Fitting a nanobody to a helical face of a TfoX N-terminal domain-containing protein

The chemical problem at this site is that small hydrophobic side chains lie among glutamates along an exposed helix flanked by loops. A binder has to cover the greasy parts without burying charges that have no partner. The target is a TfoX N-terminal domain-containing protein, and the binder is a nanobody.

Target sequence: MLDESITSEERFAVLVGELLSYPGVTPPADGRQAKKGFGASGLKVHDKIFAMLTRGRLIVKLPKARVDELVVSGDGERFDPRKNGRLMKEWLVLEPTSQIEWLALAREALAFVSAQH

Starting nanobody: EVQLVESGGGVVQPGGSLRLSCAASGFTLSSNNMYWYRQAAGIERELIASIFKTGYAFYVKSVKGRFTISRDNSENTMYLQMNSLRAEDTGLYYCAKFKESASPTNFRLLREYLYWGQGTLVTVSS

Folding the sequences together gives this model.
């Protein structure tokens, strides 16, 4: 039986709680303004978004080679934020069925985006 | 010993309000990420709100805008203010914290890593 009680919202809440302790990490914007635009509701490090939850899917910023690897393995797809076929090279949308631990993947993203600072 | 004691549940009509309390002992509440879950009859517990040690609050869509989580660090107590209550809010309400300070890495076993209170019953009925 699949564990349907562990929702994407619960997974993301735990992830946010853990990562907020890292230097430079700021929470998703709350309130109505946070509901607009690409990345407005995501976790940021030094004001650059690295992880977000959109329509139940975890979306993380990773190096292109890592994104390519995860697409090939079937763990995700490239992000198309406008649904117009223009695929982002450094953004992965994680497959709901992937066995990759969300916190581990988000830490990879945190490290990647932090290194660009 | 870690203890979590929920209180403040009761019977209320739709549109009404209740304030739940979670009294914590055996640890410092403000040094921990804290969670509110609820459980309707025949359903597994679901996360509804969190307040993190940083003070940041997180809410699931079904309660956002109606519920407010807060804490009083001098009383070592967390609160859940519930407004505009609906029948679907009926259930047992639990506060929770992780058994260890380290984060859980396996979400399939998440519930096994939490300390729970006994729950307080909220009934929303006309």
């Amino acid at each position: 039986m699949l564990d349907e009680s562990i929702t994407s919202e619960e997974r993301f809440a735990v992830l946010v709680g853990e990562l907020l302790s890292y230097p430079g990490v700021t929470p998703p914007a709350d309130g109505r303004q946070a509901k607009k635009g690409f990345g407005a509701s995501g976790l940021k490090v030094h004001d650059k978004i690295f992880a977000m939850l959109t329509r139940g899917r975890l979306i993380v910023k990773l190096p292109k080679a890592r994104v390519d690897e995860l697409v090939v393995s079937g763990d995700g797809e490239r992000f198309d934020p406008r649904k117009n076929g223009r695929l982002m090279k450094e953004w992965l949308v994680l497959e709901p069925t992937s066995q990759i631990e969300w916190l581990a993947l988000a830490r990879e993203a945190l490290a990647f985006v932090s290194a660009q600072h | 010993e870690v203890q979590l004691v929920e209180s403040g549940g009761g019977v209320v009509q739709p549109g009404g309000s209740l304030r739940l309390s979670c009294a914590a002992s055996g640890f410092t509440l403000s040094s921990n990420n804290m969670y509110w879950y609820r459980q309707a009859a025949g359903i597994e517990r679901e996360l509804i709100a969190s307040i993190f040690k940083t003070g940041y609050a997180f809410y699931v869509k079904s309660v956002k805008g109606r519920f407010t989580i807060s804490r009083d660090n001098s009383e070592n107590t967390m609160y859940l203010q519930m407004n505009s209550l609906r029948a679907e809010d009926t259930g047992l309400y639990y506060c929770a914290k992780f058994k260890e300070s380290a984060s859980p890495t396996n979400f399939r076993l998440l519930r096994e890593y939490l300390y729970w209170g006994q729950g307080t019953l909220v009934t929303v009925s006309s």

Every structure here is computed, and every verdict on binding comes from those models rather than from measurement. Numbering runs sequentially along each chain, with no antibody scheme. Each step makes substitutions in the template, meaning the best nanobody so far.

1. F52I changes a CDR2 phenylalanine that lies against target Ala13, Val16, Gly17 and Leu20. The variant is predicted to bind far worse. No reliable complex emerges, so its contacts are unknown. Probably a flat ring covers the shallow surface around target Gly17 in a way that a β-branched isoleucine cannot.

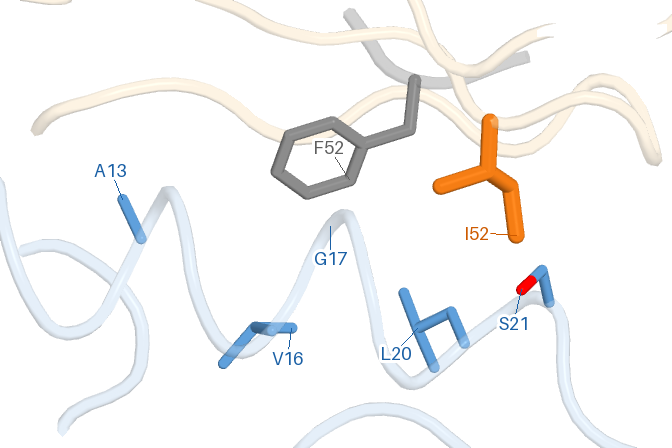
F52I, with the old side chain gray, the new one orange, and target residues including Ala13, Val16, Gly17 and Leu20 blue. Each close-up shows one of several predicted models, with close polar atoms joined by dashes; the description keeps to bonds found in a majority of the models.

2. F107V+R111Y alters CDR3, where Phe107 touches target Arg11, Val14 and Trp102. Binder Arg111 forms a salt bridge with target Glu10, rests on Ser5 and Ile6, and hydrogen-bonds to the Ser5 backbone. The pair scores far below the template. The binder cannot be placed with confidence, and the loss of hydrophobic bulk, of the charge pair, or of both could be responsible.

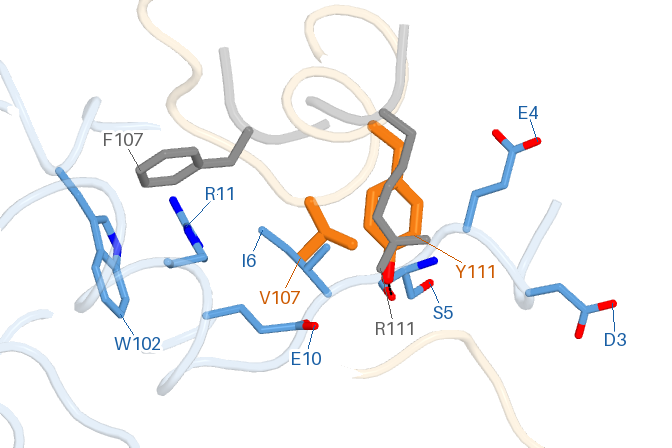
F107V+R111Y near target Ser5, Ile6, Glu10, Arg11 and Trp102.

3. N106K replaces a CDR3 asparagine that only grazes target Glu101. The calculation strongly disfavors it and finds no dependable binding mode. Lysine beside glutamate looks attractive on paper, and the faint original contact does not explain so large a loss.

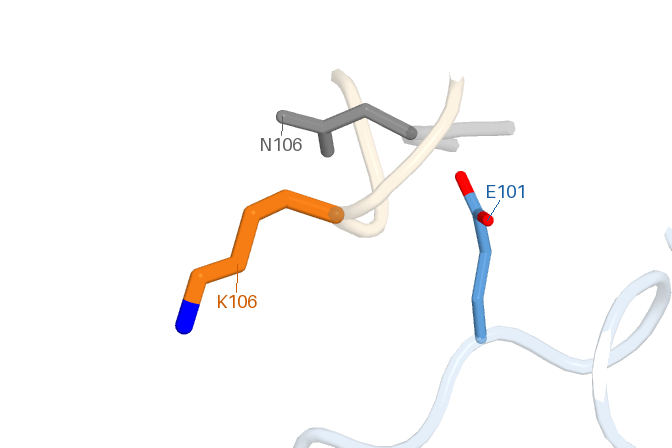
N106K beside target Glu101.

4. T105I+F107Y changes a threonine that brushes target Glu101 and adds a hydroxyl to the ring on target Arg11, Val14 and Trp102. The combination is predicted to be harmless but no better, so the template stays. Ile105 has no lasting contact, Tyr107 only skims target Ile6, Arg11 and Glu101, and binder Tyr56 loses its packing on target Pro28. The original ring's contacts therefore seem replaceable.

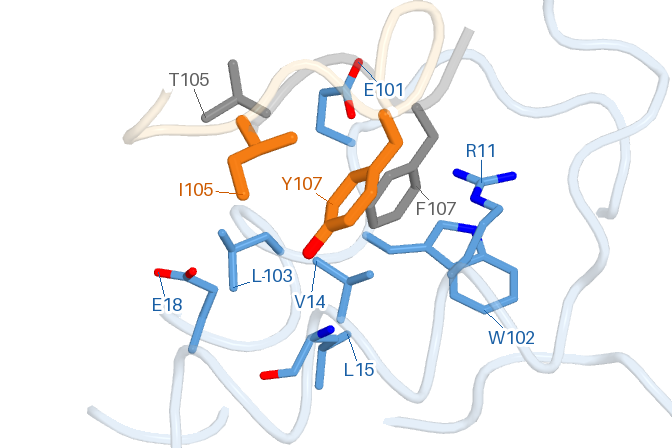
T105I+F107Y with target Arg11, Val14, Glu101 and Trp102.

5. R108L removes a CDR3 arginine in light contact with target Gln99. This variant underperforms in silico. Leu108 only just reaches target Ile6, so it may give up a useful positive charge near an acidic surface for very little packing.

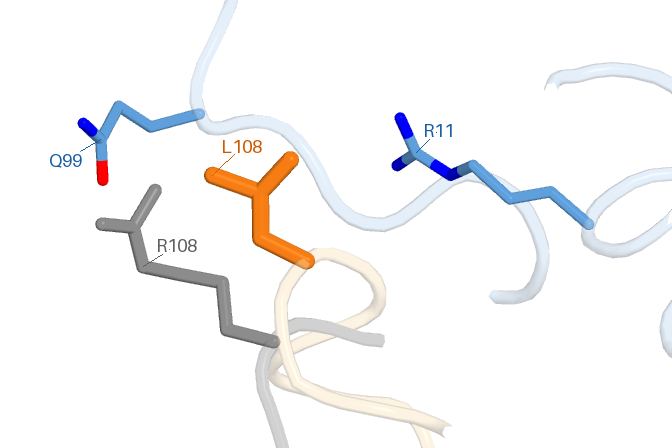
R108L near target Arg11 and Gln99.

6. F58M+L109G replaces a CDR2 ring on target Glu9 and Ala13, along with a CDR3 leucine that has no stable target contact. The design is predicted to bind better and becomes the template. Met58 reaches target Phe12 and Val16, Gly109 grazes target Asp3, and binder Asn33 loses its packing on target Gly17. Flexible methionine may suit the hydrophobic side of the helix, although glycine could also help by relaxing the loop.

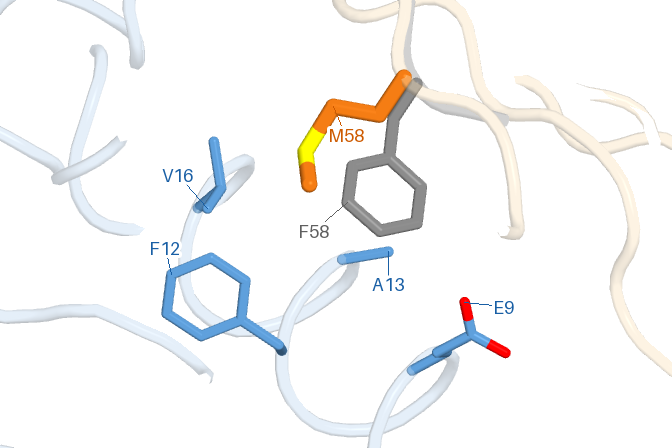
F58M among target Glu9, Phe12, Ala13 and Val16.

7. N106Y+F107Y puts tyrosines where Asn106 now rests on target Glu101 and Phe107 on target Arg11, Val14 and Trp102. It scores below the template. Tyr106 hardly meets Glu101 and Tyr107 keeps only Arg11, though binder Asn33 and Glu44 gain contacts with target Gly17 and Ser5, respectively. Since Tyr107 is tolerated in step 4, bulk at 106 is a plausible culprit, but the backgrounds differ.

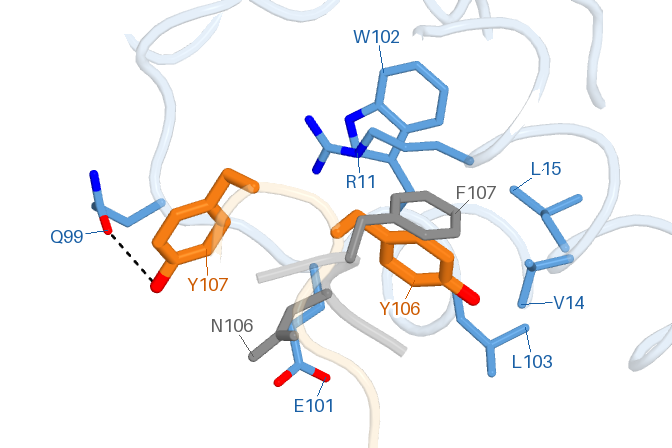
N106Y+F107Y, with the old binder laid onto the new pose, near target Arg11, Val14, Glu101 and Trp102.

8. S103R+N106S+F107L changes the same asparagine and phenylalanine, plus Ser103, which has no persistent target contact in this template. The trio is favored by the calculation and carried forward. Arg103 forms a salt bridge with target Glu18, and Ser106 hydrogen-bonds to target Glu101. Leu107 keeps the ring's partners and adds target Leu15 and Leu103. Binder Asn33, Tyr35 and Glu44 also gain packing on target Gly17, Val14 and Ser5, respectively. Smaller residues at 106 and 107 may let the loop settle closer, but no single substitution can take the credit.

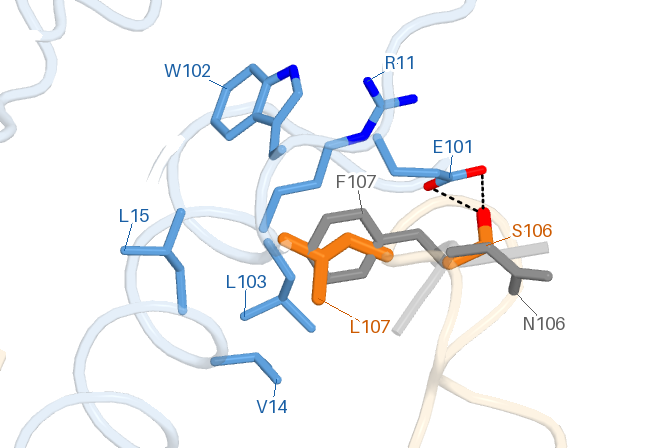
N106S+F107L with target Arg11, Val14, Leu15, Glu101, Trp102 and Leu103.

9. R103A trims away the arginine paired with target Glu18. It outperforms the template in silico and replaces it. Ala103 sits against Glu18 and hydrogen-bonds to it through its own backbone, while binder Arg108 loses a hydrogen bond to the target Ser98 backbone. A close backbone contact may be worth more than an exposed salt bridge that ties down a long, flexible side chain.

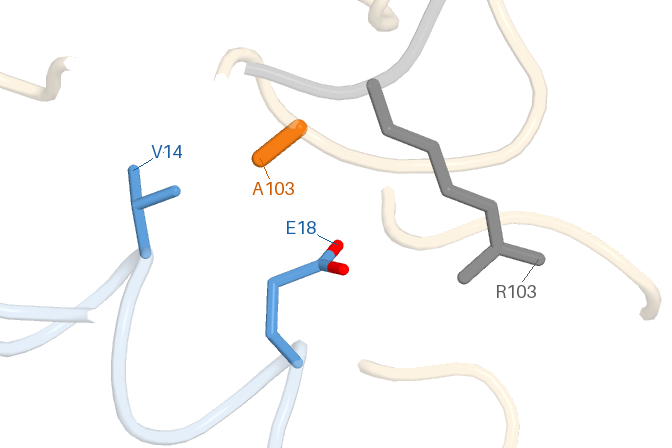
R103A beside target Val14 and Glu18.

10. S106N+L110D changes the serine bonded to target Glu101 and a CDR3 leucine lying on target Ile6, Glu10 and Val14. Predicted binding is far worse. Asn106 makes only glancing contacts, Asp110 holds none steadily, and the binder shifts, losing contacts with target Glu9, Ala13 and Glu18. Earlier templates accommodate Asn106, so the likelier cause is a carboxylate placed on a hydrophobic patch beside target Glu10.

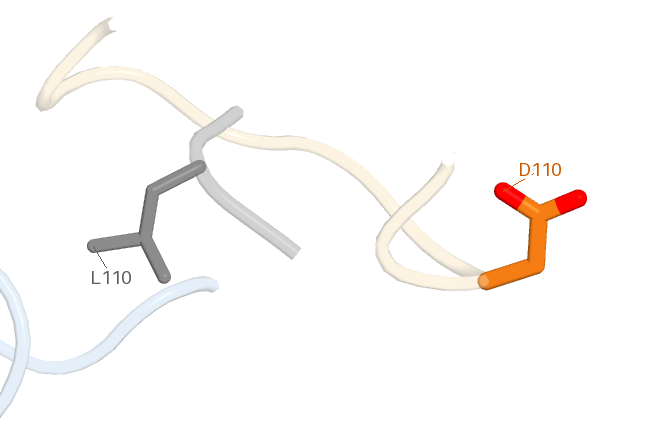
L110D, with the old binder laid onto the new pose and no target residue close enough to draw.

11. Y56H+F98G replaces two aromatics. In CDR2, Tyr56 covers target Leu20, Pro27 and Pro28 and hydrogen-bonds to the Pro28 backbone, while Phe98 in CDR3 touches target Val14. The result scores far below the template. His56 keeps only Pro27 and Gly98 has no regular partner. Binder Met58 and Leu107 gain contacts, but Asn33, Tyr35 and Ser106 lose some. Both substitutions remove hydrophobic surface, so either could drive the loss.

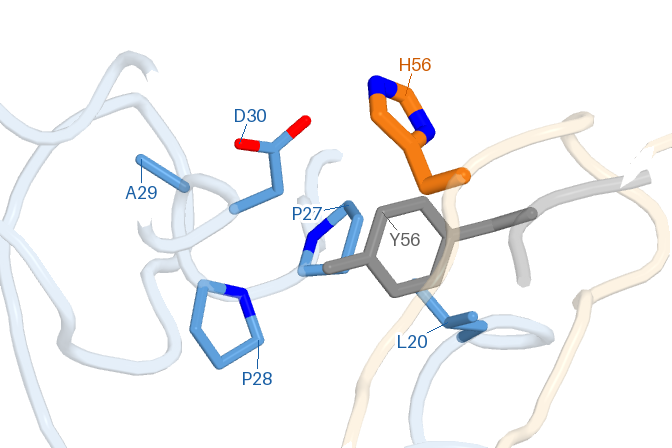
Y56H near target Leu20, Pro27 and Pro28.

12. S50Y+Y56D+T105R changes that same Tyr56, a CDR2 serine that brushes target Ala13, and a threonine that skims target Glu101 and Leu103. Together they are predicted to be harmful. Tyr50 settles on Ala13 as binder Phe52 and Met58 lose it, and Met58 also trades target Val16 for Pro28. Asp56 retains only Pro27, and Arg105 stays peripheral. The new ring seems to displace its neighbors, while aspartate covers less of the target loop.

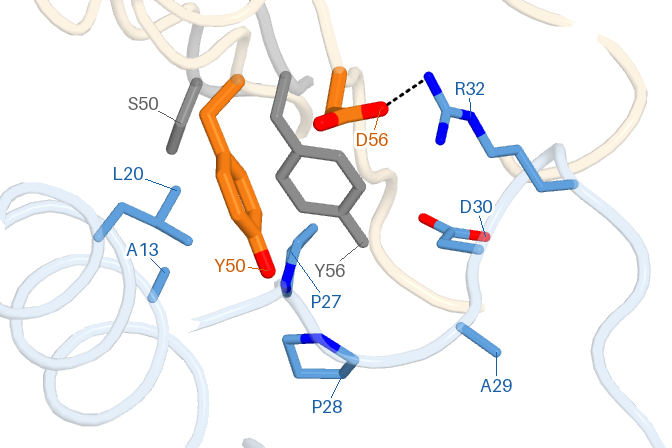
S50Y+Y56D with target Ala13, Leu20, Pro27 and Pro28.

13. Y56W+M58Q+T105Y alters the tyrosine on the target's prolines, the methionine on target Ala13 and Val16, and the peripheral threonine. The calculation disfavors this set heavily. There is no trustworthy complex to inspect. Tryptophan may be too large, or glutamine too polar for its patch, but the effects cannot be separated.

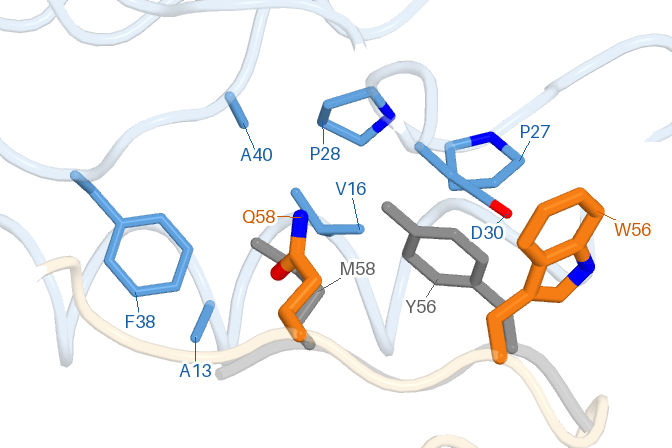
Y56W+M58Q near target Ala13, Val16, Pro27 and Pro28.

14. L110F enlarges the leucine on target Ile6, Glu10 and Val14. It scores about level with the template, which is retained. Phe110 touches the same residues, and contacts gained by binder Met58, Leu107 and Arg108 bring no net benefit. Taken with step 10, this suggests that hydrophobicity matters more here than exact shape.

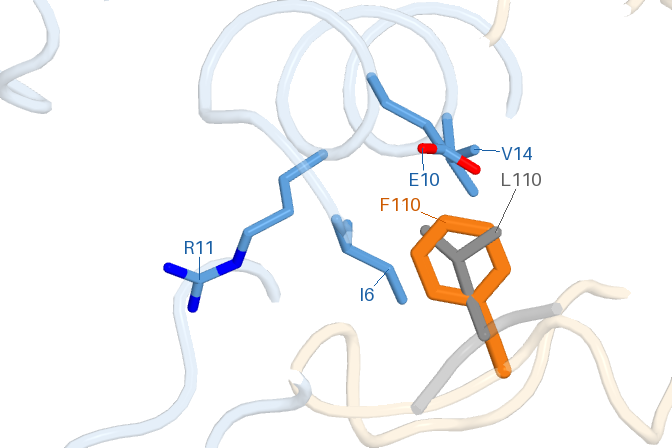
L110F among target Ile6, Glu10, Arg11 and Val14.

15. R111Y replaces the arginine that leans on target Ile6 and pairs with target Glu10. The variant is predicted to bind worse. Tyr111 touches and hydrogen-bonds to Glu10, but binder Tyr35 and Leu107 lose target Val14, and Leu107 also loses target Leu15. A neutral hydrogen bond apparently anchors the loop less well than the salt bridge, which may account for part of the loss in step 2.

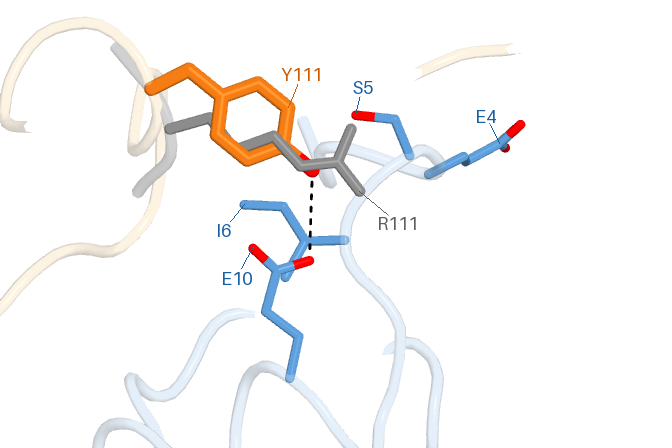
R111Y beside target Glu4, Ser5, Ile6 and Glu10.

The best design is the template from step 9, carrying F58M+S103A+N106S+F107L+L109G. It is predicted to bind far better than the start, and its interface is modelled with confidence.

Final nanobody: EVQLVESGGGVVQPGGSLRLSCAASGFTLSSNNMYWYRQAAGIERELIASIFKTGYAMYVKSVKGRFTISRDNSENTMYLQMNSLRAEDTGLYYCAKFKESAAPTSLRGLREYLYWGQGTLVTVSS

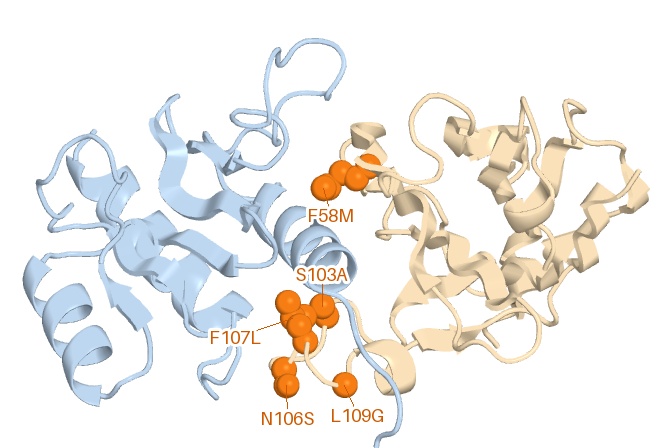
The whole final complex, with the target pale blue, the binder pale orange, and side chains that differ from the start as orange spheres.

The predictions favor hydrophobic cover along the helix. That means binder Phe52 over target Ala13 and Gly17, binder Tyr56 against the proline loop, and binder Tyr35, Phe98, Leu107 and a leucine or phenylalanine at 110 around target Val14. Binder Met58, Ser106, Leu107 and Gly109 belong to favored combinations, though none is tested alone.

Around this core, the models favor a partner for each nearby glutamate. Target Glu10 takes binder Arg111 and Tyr37, and target Glu101 takes binder Ser106 and Arg108. Target Glu9 and Glu18 bond to the binder's backbone at Lys61 and at a compact Ala103.

The calculation disfavors isoleucine at binder position 52, lysine at 106, and the neutral replacements tried for Arg108 and Arg111. Less directly, combined substitutions argue against replacing Tyr56, stripping away Phe98, adding bulk at 106, or putting an acid at 110.